The target is a DUF4442 domain-containing protein from an Actinomycetes bacterium.

Target sequence: MNSDTASQATDPASLTAAMRATAPMLETLGVEVLELGERVRIRMPNEERIRNHVGGPHAGAIFTLGETTAATLMMVRLGHLLDRAVPLAVSGEIRWSKLAQCAVIAEATMSVDPAELEREFLSGGRPEWSTDITFTREDDGAPCAAMSVVLTLVRPRADPPR

Starting minibinder sequence: MSEVVYRISDKLRERLGKRLIAIYVNPIERKSEDPDEKWYEIILFANDKNGVLVAKKFEVSTKDTDVDKVVDKILSEI

The two are predicted to dock like this:
Amino acid sequence: MNSDTASQATDPASLTAAMRATAPMLETLGVEVLELGERVRIRMPNEERIRNHVGGPHAGAIFTLGETTAATLMMVRLGHLLDRAVPLAVSGEIRWSKLAQCAVIAEATMSVDPAELEREFLSGGRPEWSTDITFTREDDGAPCAAMSVVLTLVRPRADPPR
Amino acid sequence: MSEVVYRISDKLRERLGKRLIAIYVNPIERKSEDPDEKWYEIILFANDKNGVLVAKKFEVSTKDTDVDKVVDKILSEI
């Protein structure tokens, strides 16, 4: 019998539930995973509790959605390393380009092959890579923001300097 | 990081195989009478036997050196 009756691609609804159960901020944003794999897509509804005074999701909520989507992509592509690797953000930038007054869908992709990053890390290196996130308005599909995050993997073992 | 904790995570990865999505290991602060005892949390994202993804947290101590017993207990919960 196949020991994993579910595919490695993991059901998005199951991940949605797991994320909300373990991260109260993600429950507050109402995130819903739409797609997992080489790209990750996550939806954030335009809930009143995150809505700004012009009727759309707060700009900070959009940034948090982007960060979450990038972290989820890293988790599904590199998660097996995270017992030995600490992921750190090196830098990040976002440009908000259009008002959204609806749910927003974030899509994260990375152009670097995760296997290359793993090889570099296991060889003692400190890989660094960029993840790009695009944001579209659910009502008309138009882009409303774009984000880029540079991530790295470091070793966890060092006691903090005291 | 403690060698015991790495042995636990290695065995979890081995036993779970393709069911494993992600495994995080973080130090945590716990009061202990033994100054050499360290505590860690393991956050495990894995498919259960029915193919449903679960996310569970487990706390482990460097004094729990029977790695197979710790791993068996963790796996019994997923």

All structures and outcomes here were predicted by computation, and none has been tested experimentally.

## Trial 1: Lys49→Ala and Leu53→Met

In the starting binder, Lys49 had no steady target contact, while strand residue Leu53 rested against target Thr10, Ser14 and Leu15. The bottom line was poorer predicted binding, so the starting design remained the parent, the best design so far. Ala49 made no contact and Met53 lost Ser14, suggesting that a long side chain fitted awkwardly there.

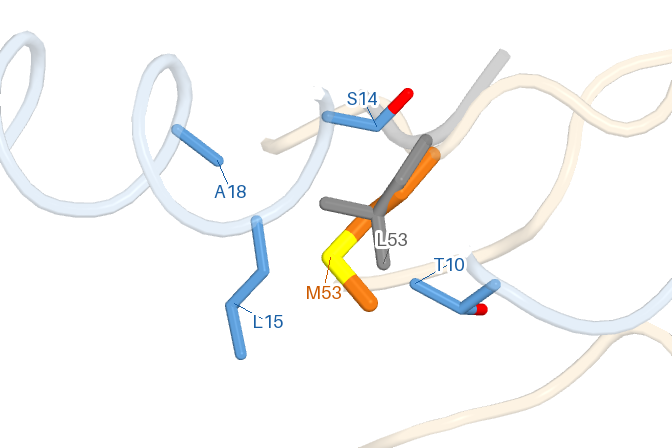
Leu53→Met beside target Thr10, Ser14, Leu15 and Ala18, with the old side chain gray, the new one orange and target residues blue. Each close-up shows one of several predicted models, with close polar atoms joined by dashes; the discussion ignores those that don't recur across predictions.

## Trial 2: Ile43→Met and Val52→His

Of these binder strand residues, Ile43 made no lasting contact and Val52 only grazed target Ser14. With both substitutions introduced, predicted affinity held steady, and the parent was kept. Met43 and His52 behaved like their predecessors, as expected of peripheral positions.

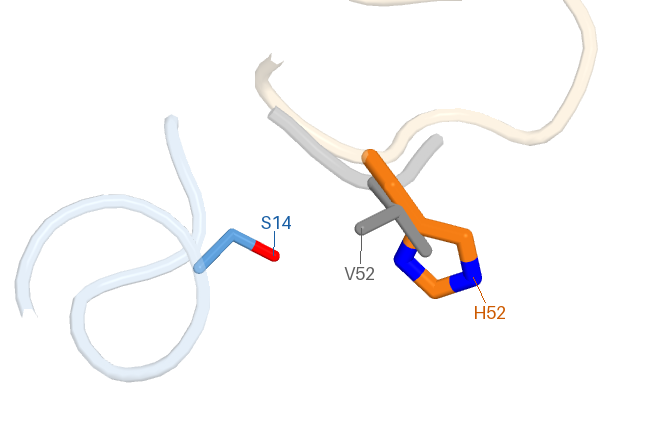
Val52→His beside target Ser14.

## Trial 3: Tyr24→Phe and Val52→His

Binder Tyr24, on the first strand, lay against target Leu82, and Val52 brushed target Ser14. The predicted effect of the pair was weaker binding, and it was dropped. Phe24 kept Leu82, while His52 lost its slight contact. Since His52 had been tolerated earlier, suspicion fell on the missing tyrosine hydroxyl, though the contacts showed no role for it.

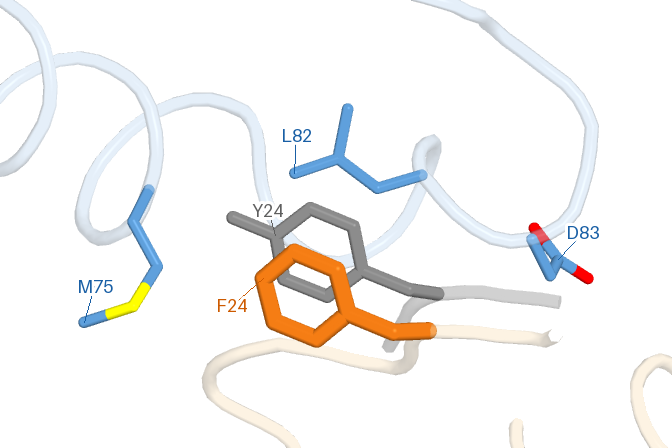
Tyr24→Phe beside target Met75, Leu82 and Asp83.

## Trial 4: Tyr6→Lys and Tyr24→Gln

Binder Tyr6, on the first helix, leaned on target Arg84, and Tyr24 on target Leu82. With these substitutions, predicted affinity fell sharply, and the parent stood. The variant could not be placed reliably. Both aromatic faces were gone, and lysine may have repelled the target's arginine.

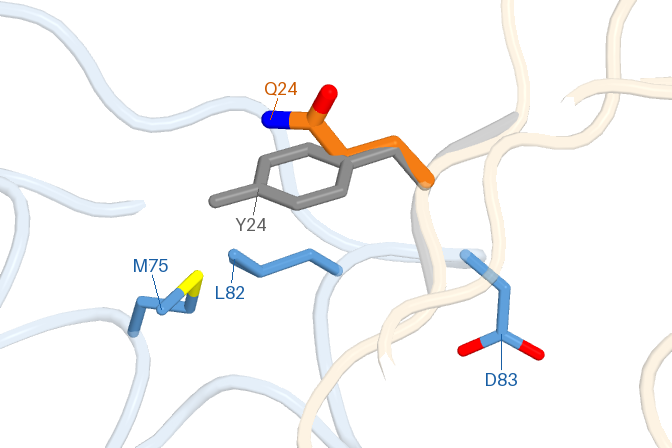
Tyr24→Gln overlaid on the parent's pose, with target Met75, Leu82 and Asp83.

## Trial 5: Ile21→Leu and Val52→Ile

On the binder's first strand, Ile21 skimmed target Gln8, Thr10, Met75, Gly79 and His80, while Val52 grazed target Ser14. This variant was predicted to bind worse and was set aside. Its pose was uncertain, leaving no clear explanation for the cost of such conservative substitutions.

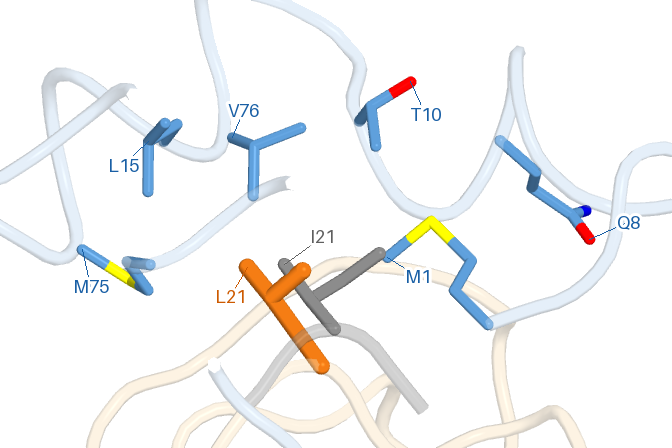
Ile21→Leu among target Met1, Gln8, Thr10, Leu15, Met75 and Val76.

## Trial 6: Phe45→Val and Gly51→Asn

Binder Phe45, on the second strand, sat against target Leu15 and Met75, whereas Gly51 had no stable contact. For the binder carrying both substitutions, predicted association was strongly disfavored relative to the parent, which was retained. No dependable pose emerged. Valine was probably too short to bridge that hydrophobic patch, although losing glycine could also have strained the fold.

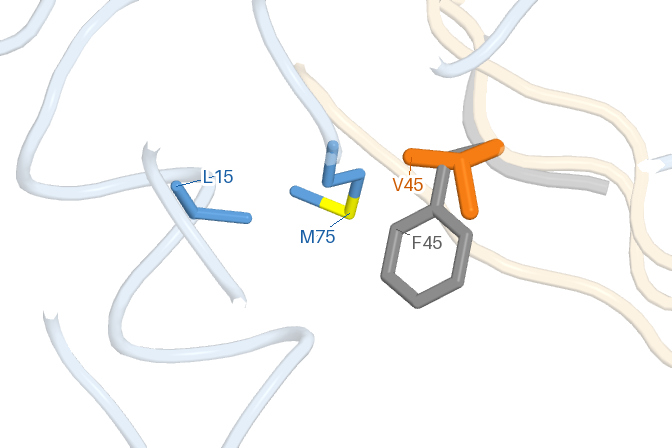
Phe45→Val overlaid on the parent's pose, with target Leu15 and Met75.

## Trial 7: Ser9→Glu and Arg19→Lys

The binder's helical Ser9 nestled against target Asp83 and hydrogen-bonded to it, while loop residue Arg19 had no steady partner. The result was much poorer predicted binding, and the parent stayed. No pose was trustworthy, but glutamate plausibly replaced a hydrogen bond with repulsion between acids.

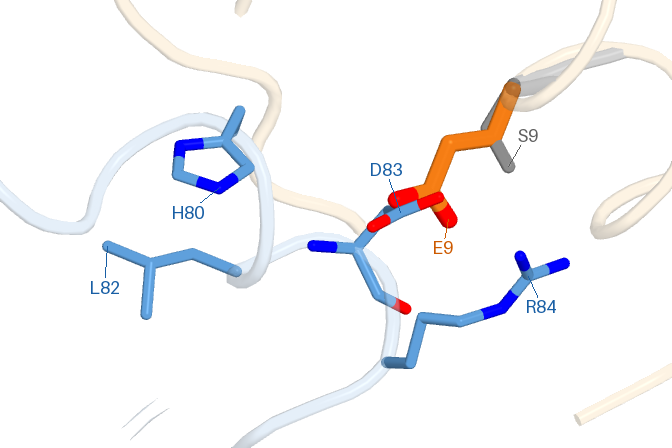
Ser9→Glu overlaid on the parent's pose, with target His80, Leu82, Asp83 and Arg84.

## Trial 8: Ile21→Arg and Ala55→Arg

Binder Ile21 lightly touched the target around Thr10 and Met75, and third-strand Ala55 just reached target Ala18 and Thr22. With two arginines introduced, computed affinity fell steeply, and neither was kept. The binding geometry was unresolved. Long, charged side chains probably suited this largely nonpolar surface poorly.

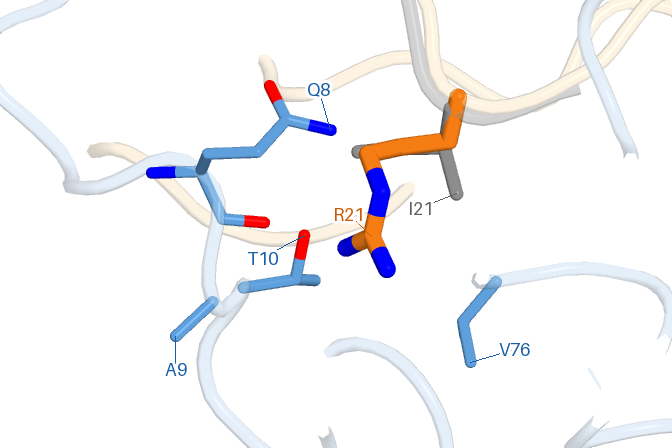
Ile21→Arg overlaid on the parent's pose, with target Gln8, Ala9, Thr10 and Val76.

## Trial 9: Ala22→Leu and Ala55→Met

Binder Ala22, on the first strand, fitted against target Met75 and Gly79, while Ala55 grazed target Ala18 and Thr22. The predicted effect was far weaker binding, so both alanines remained. The variant had no reliable placement. An alanine facing a helical glycine implies a close approach, which leucine may have blocked.

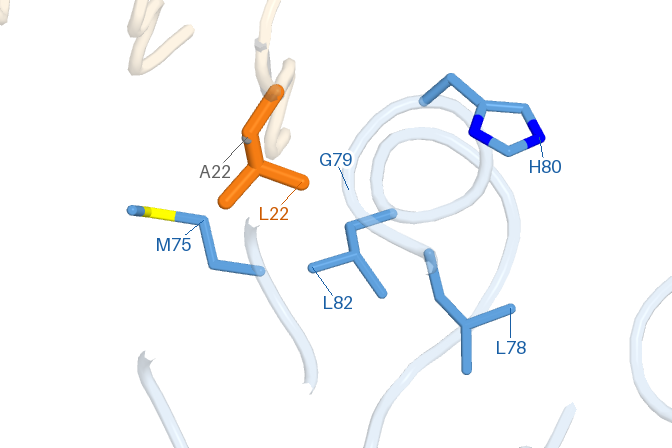
Ala22→Leu overlaid on the parent's pose, with target Met75, Leu78, Gly79, His80 and Leu82.

## Trial 10: Ile21→Tyr and Asn47→Tyr

Binder Ile21 and second-strand Asn47 both brushed target Thr10, with Ile21 also skimming the Met75 helix. With two tyrosines, modelled affinity dropped greatly, and the parent was unchanged. No convincing pose appeared, perhaps because the rings crowded the same stretch of target.

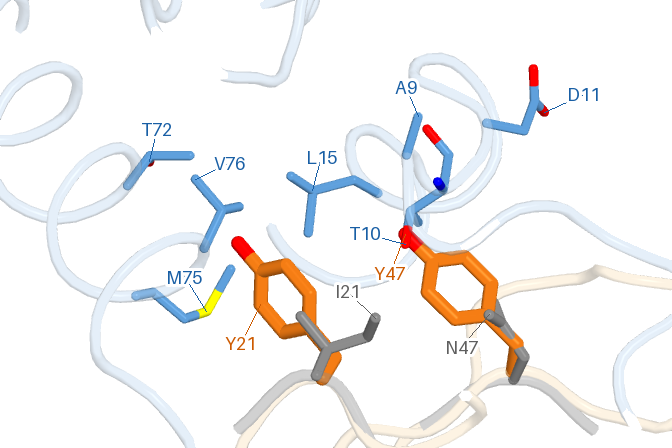
Ile21→Tyr and Asn47→Tyr overlaid on the parent's pose, with target Ala9, Thr10, Asp11, Leu15 and Met75.

## Trial 11: Lys18→Val and Lys49→Leu

Of these binder loop residues, Lys18 glanced off target Asp4 and Gln8, and Lys49 had no lasting contact. The variant was predicted to bind far worse and was discarded. Its placement was uncertain, and the sparse original contacts did not explain the loss.

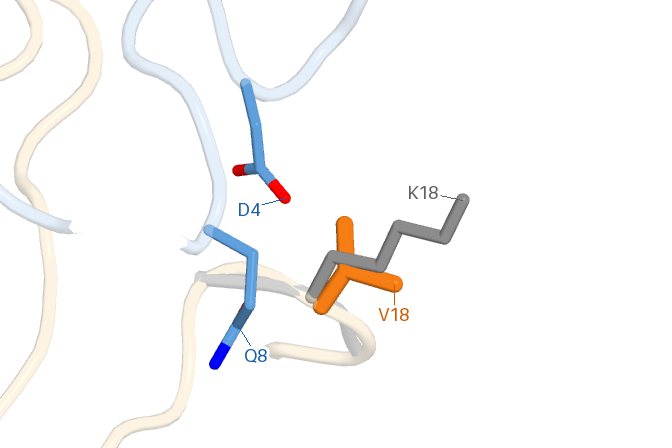
Lys18→Val overlaid on the parent's pose, with target Asp4 and Gln8.

## Trial 12: Arg13→Asn and Asn50→Thr

The binder's helical Arg13 formed a salt bridge with target Asp83 and a hydrogen bond to the target's His80 backbone, despite sitting near target Arg84. Binder loop residue Asn50 had no steady contact. Predicted association of the variant was heavily disfavored, leaving the parent in place. No firm pose resulted, and asparagine presumably lacked the reach and charge to hold Asp83.

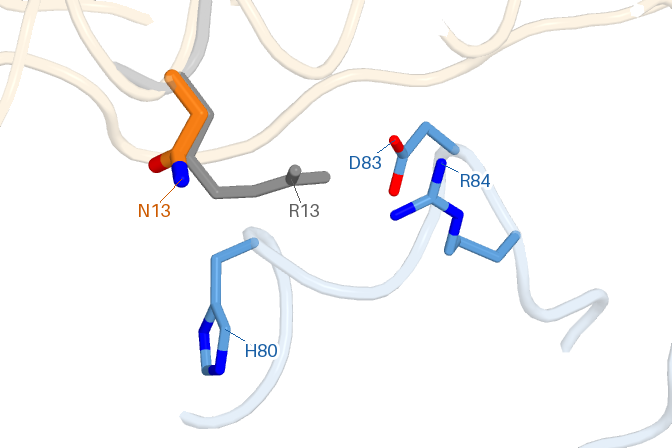
Arg13→Asn overlaid on the parent's pose, with target His80, Asp83 and Arg84.

## Trial 13: Lys18→Asp and Leu53→Ala

Binder Lys18 grazed target Asp4 and Gln8, and Leu53 lay against target Thr10, Ser14 and Leu15. The bottom line was greatly improved predicted binding, and this variant became the parent.

Asp18 brushed target Ala6, Ser7 and Gln8. Ala53 gave up Thr10, kept the other two contacts and gained a backbone hydrogen bond to Ser14. Binder Phe45 now also reached target Ala18 and Met19, and binder Ala55 settled against Ala18, though binder Ile23 lost target His80. The smaller side chain at 53 probably let the sheet approach the target helix, but neither substitution was tested alone.

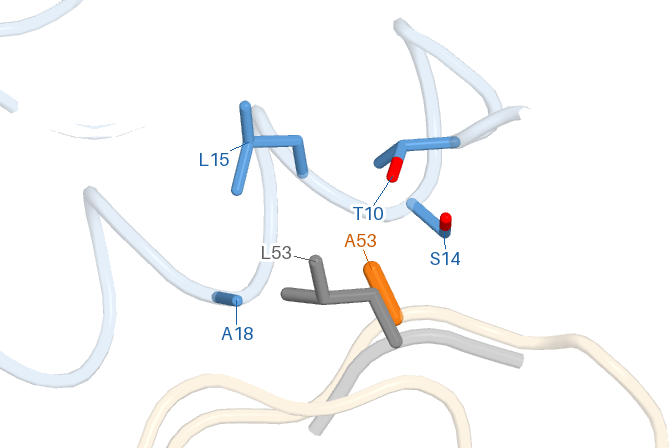
Leu53→Ala beside target Thr10, Ser14, Leu15 and Ala18.

## Trial 14: Ile21→Leu and Val25→Thr

On the new parent's first strand, Ile21 skimmed target Thr10, Met75, Gly79 and His80, and Val25 rested on target Asp83. With these substitutions introduced, predicted affinity fell sharply, and they were dropped. The pose was again uncertain. Leu21 had now appeared in two variants predicted to bind worse, hinting that isoleucine's shape mattered.

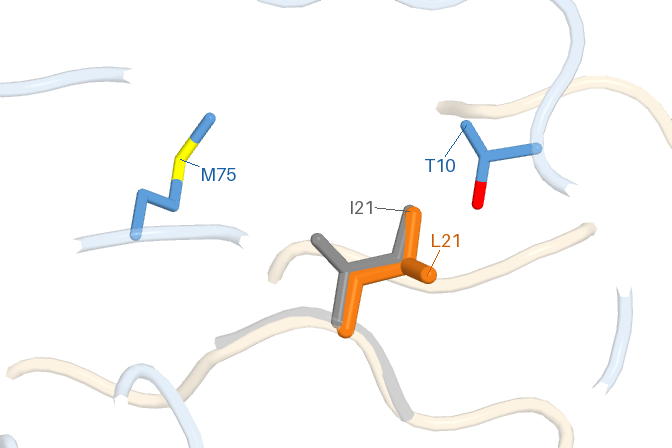
Ile21→Leu overlaid on the parent's pose, with target Thr10 and Met75.

## Trial 15: Val25→Leu and Phe45→Leu

Binder Val25 touched target Asp83, while Phe45 spanned target Leu15, Ala18, Met19 and Met75. The predicted effect was much weaker binding, and the parent was kept. Leu25 retained Asp83, but Leu45 reached only Met75. Binder Met1, Ala55 and Lys57 also lost target Pro156, Ala18 and Thr22, respectively. Leucine apparently could not cover the patch as the ring had.

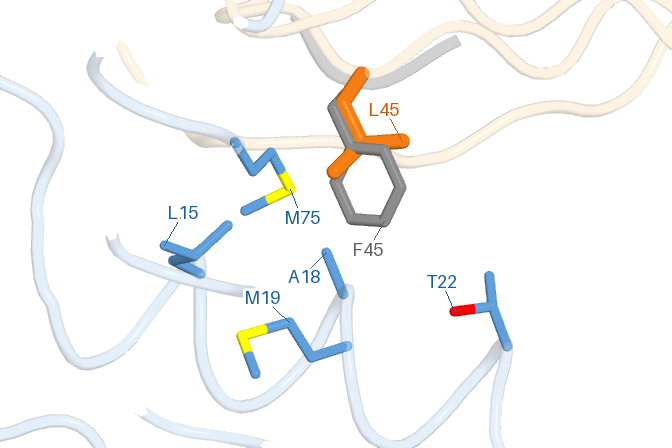
Phe45→Leu among target Leu15, Ala18, Met19, Thr22 and Met75.

## Trial 16: Ile21→Val and Tyr24→Ser

Binder Ile21 made light contacts around target Thr10 and Met75, and Tyr24 now covered target Met75 as well as Leu82. With this pair, computed affinity fell a long way, so the parent stood. Val21 added a faint touch on target Val76, and binder Ile23 gained contact with target His80 and a backbone hydrogen bond to Leu82. Ser24 kept Leu82 but lost Met75, and that lost hydrophobic cover may have outweighed the gains.

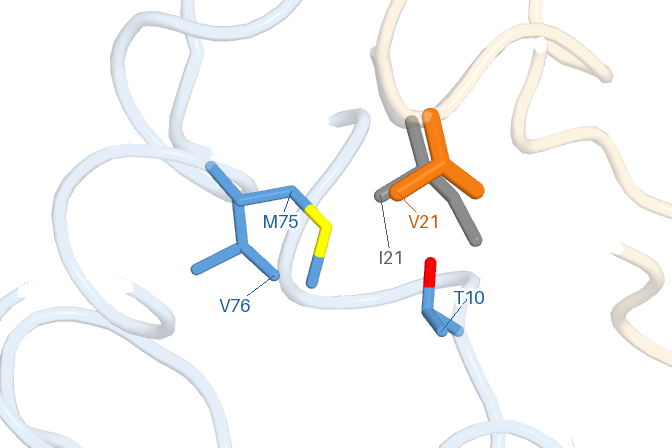
Ile21→Val beside target Thr10, Met75 and Val76.

## Trial 17: Ile21→Phe and Ala53→Asp

Binder Ile21 grazed target Thr10 and the Met75 helix, while Ala53 hugged target Ser14 and Leu15, with a backbone hydrogen bond to Ser14. The variant was predicted to bind far worse and was not kept. It could not be positioned with confidence. A charge beside Leu15 or a bulky ring at 21 could each have been responsible.

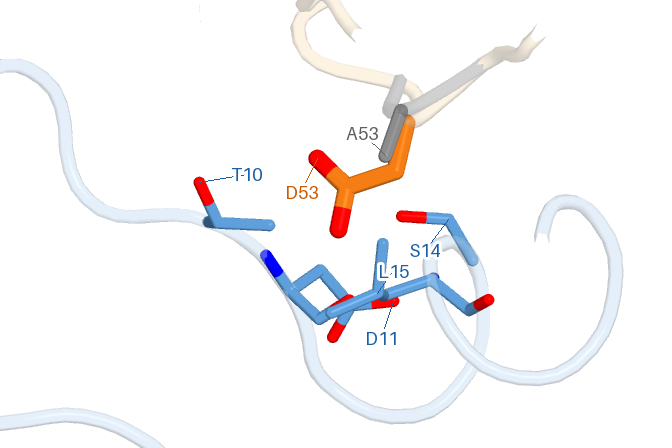
Ala53→Asp overlaid on the parent's pose, with target Thr10, Asp11, Ser14 and Leu15.

## Trial 18: Arg13→Lys and Ala55→Val

Binder Arg13 bonded to target Asp83 and the His80 backbone, and Ala55 rested on target Ala18. For the binder carrying both substitutions, predicted association was favored over the parent, which it replaced. Lys13 preserved both bonds and also lay against His80, though still near target Arg84. Val55 reached both Ala18 and target Thr22, while binder Lys57 lost Thr22. Either substitution may have helped, lysine by fitting more closely or valine by filling a small gap.

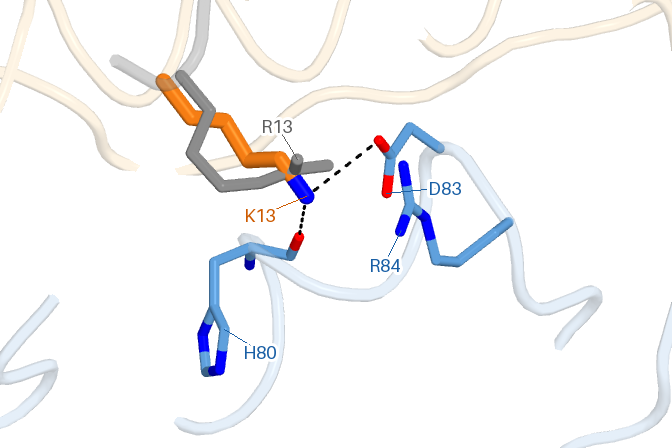
Arg13→Lys beside target His80, Asp83 and Arg84.

## Trial 19: Tyr6→Phe and Tyr24→Ala

Binder Tyr6 leaned on target Arg84, and Tyr24 on target Met75 and Leu82. The result was poorer predicted binding, and the parent was retained. Phe6 kept Arg84, but Ala24 only brushed target Leu82 and Asp83. Binder Ile23 regained target His80, while binder Met1 and Phe45 lost target Pro156 and Met19, respectively. Removing the ring at 24 seemed the likelier cause.

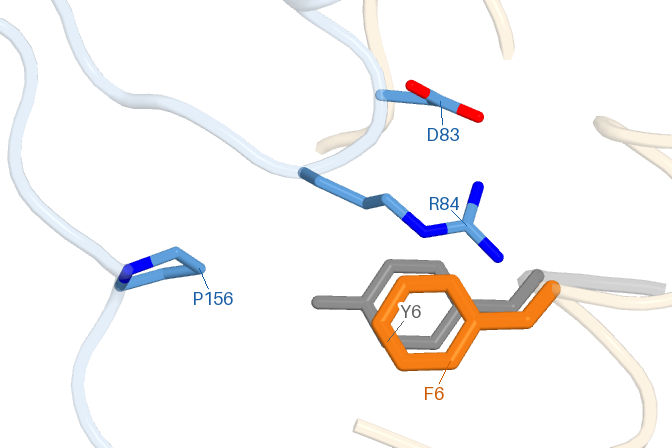
Tyr6→Phe beside target Asp83, Arg84 and Pro156.

## What the predictions favor

The best design came from trial 18 and carried Arg13→Lys, Lys18→Asp, Leu53→Ala and Ala55→Val. It had a confidently modelled interface and was predicted to bind far better than the start.

Final sequence: MSEVVYRISDKLKERLGDRLIAIYVNPIERKSEDPDEKWYEIILFANDKNGVAVVKKFEVSTKDTDVDKVVDKILSEI

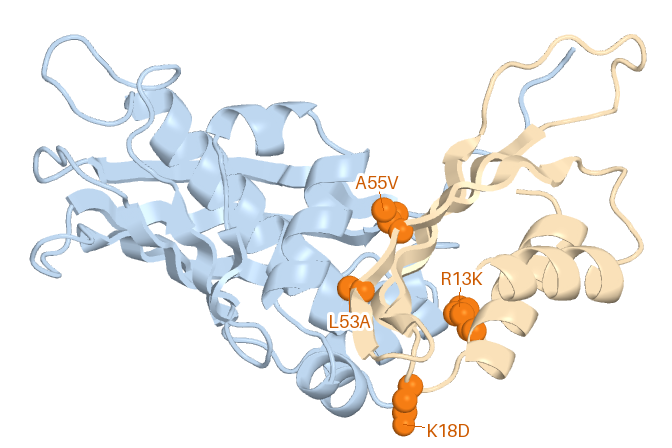
The final complex, with the target pale blue, the binder pale orange and side chains that differ from the start as orange spheres.

Substitutions always came in pairs, so preferences at single positions are inferences. Around target Asp83 and Arg84, the predictions favor a complementary binder helix: an aromatic ring at 6, a small hydrogen-bonding residue at 9, Asp10 for a salt bridge to Arg84, and a long positive side chain at 13.

The binder's first strand anchors through backbone hydrogen bonds from Ile23 to target Gly79 and Asp83. Here the predictions favor isoleucine at 21, a small residue at 22 and tyrosine at 24, over target Met75 and Leu82. Against the target's Ser14 to Thr22 helix, they favor binder Phe45 bridging to target Met75, a small uncharged residue at 53 and a compact hydrophobic one at 55. Binder Tyr40 and Asn47 add hydrogen bonds to target Asp159 and Thr10, respectively.

The predictions argue against shrinking binder Tyr24 or Phe45, putting an acid at 9 or a short neutral residue at 13, and adding long, bulky or charged side chains at 21, 22, 53 or 55.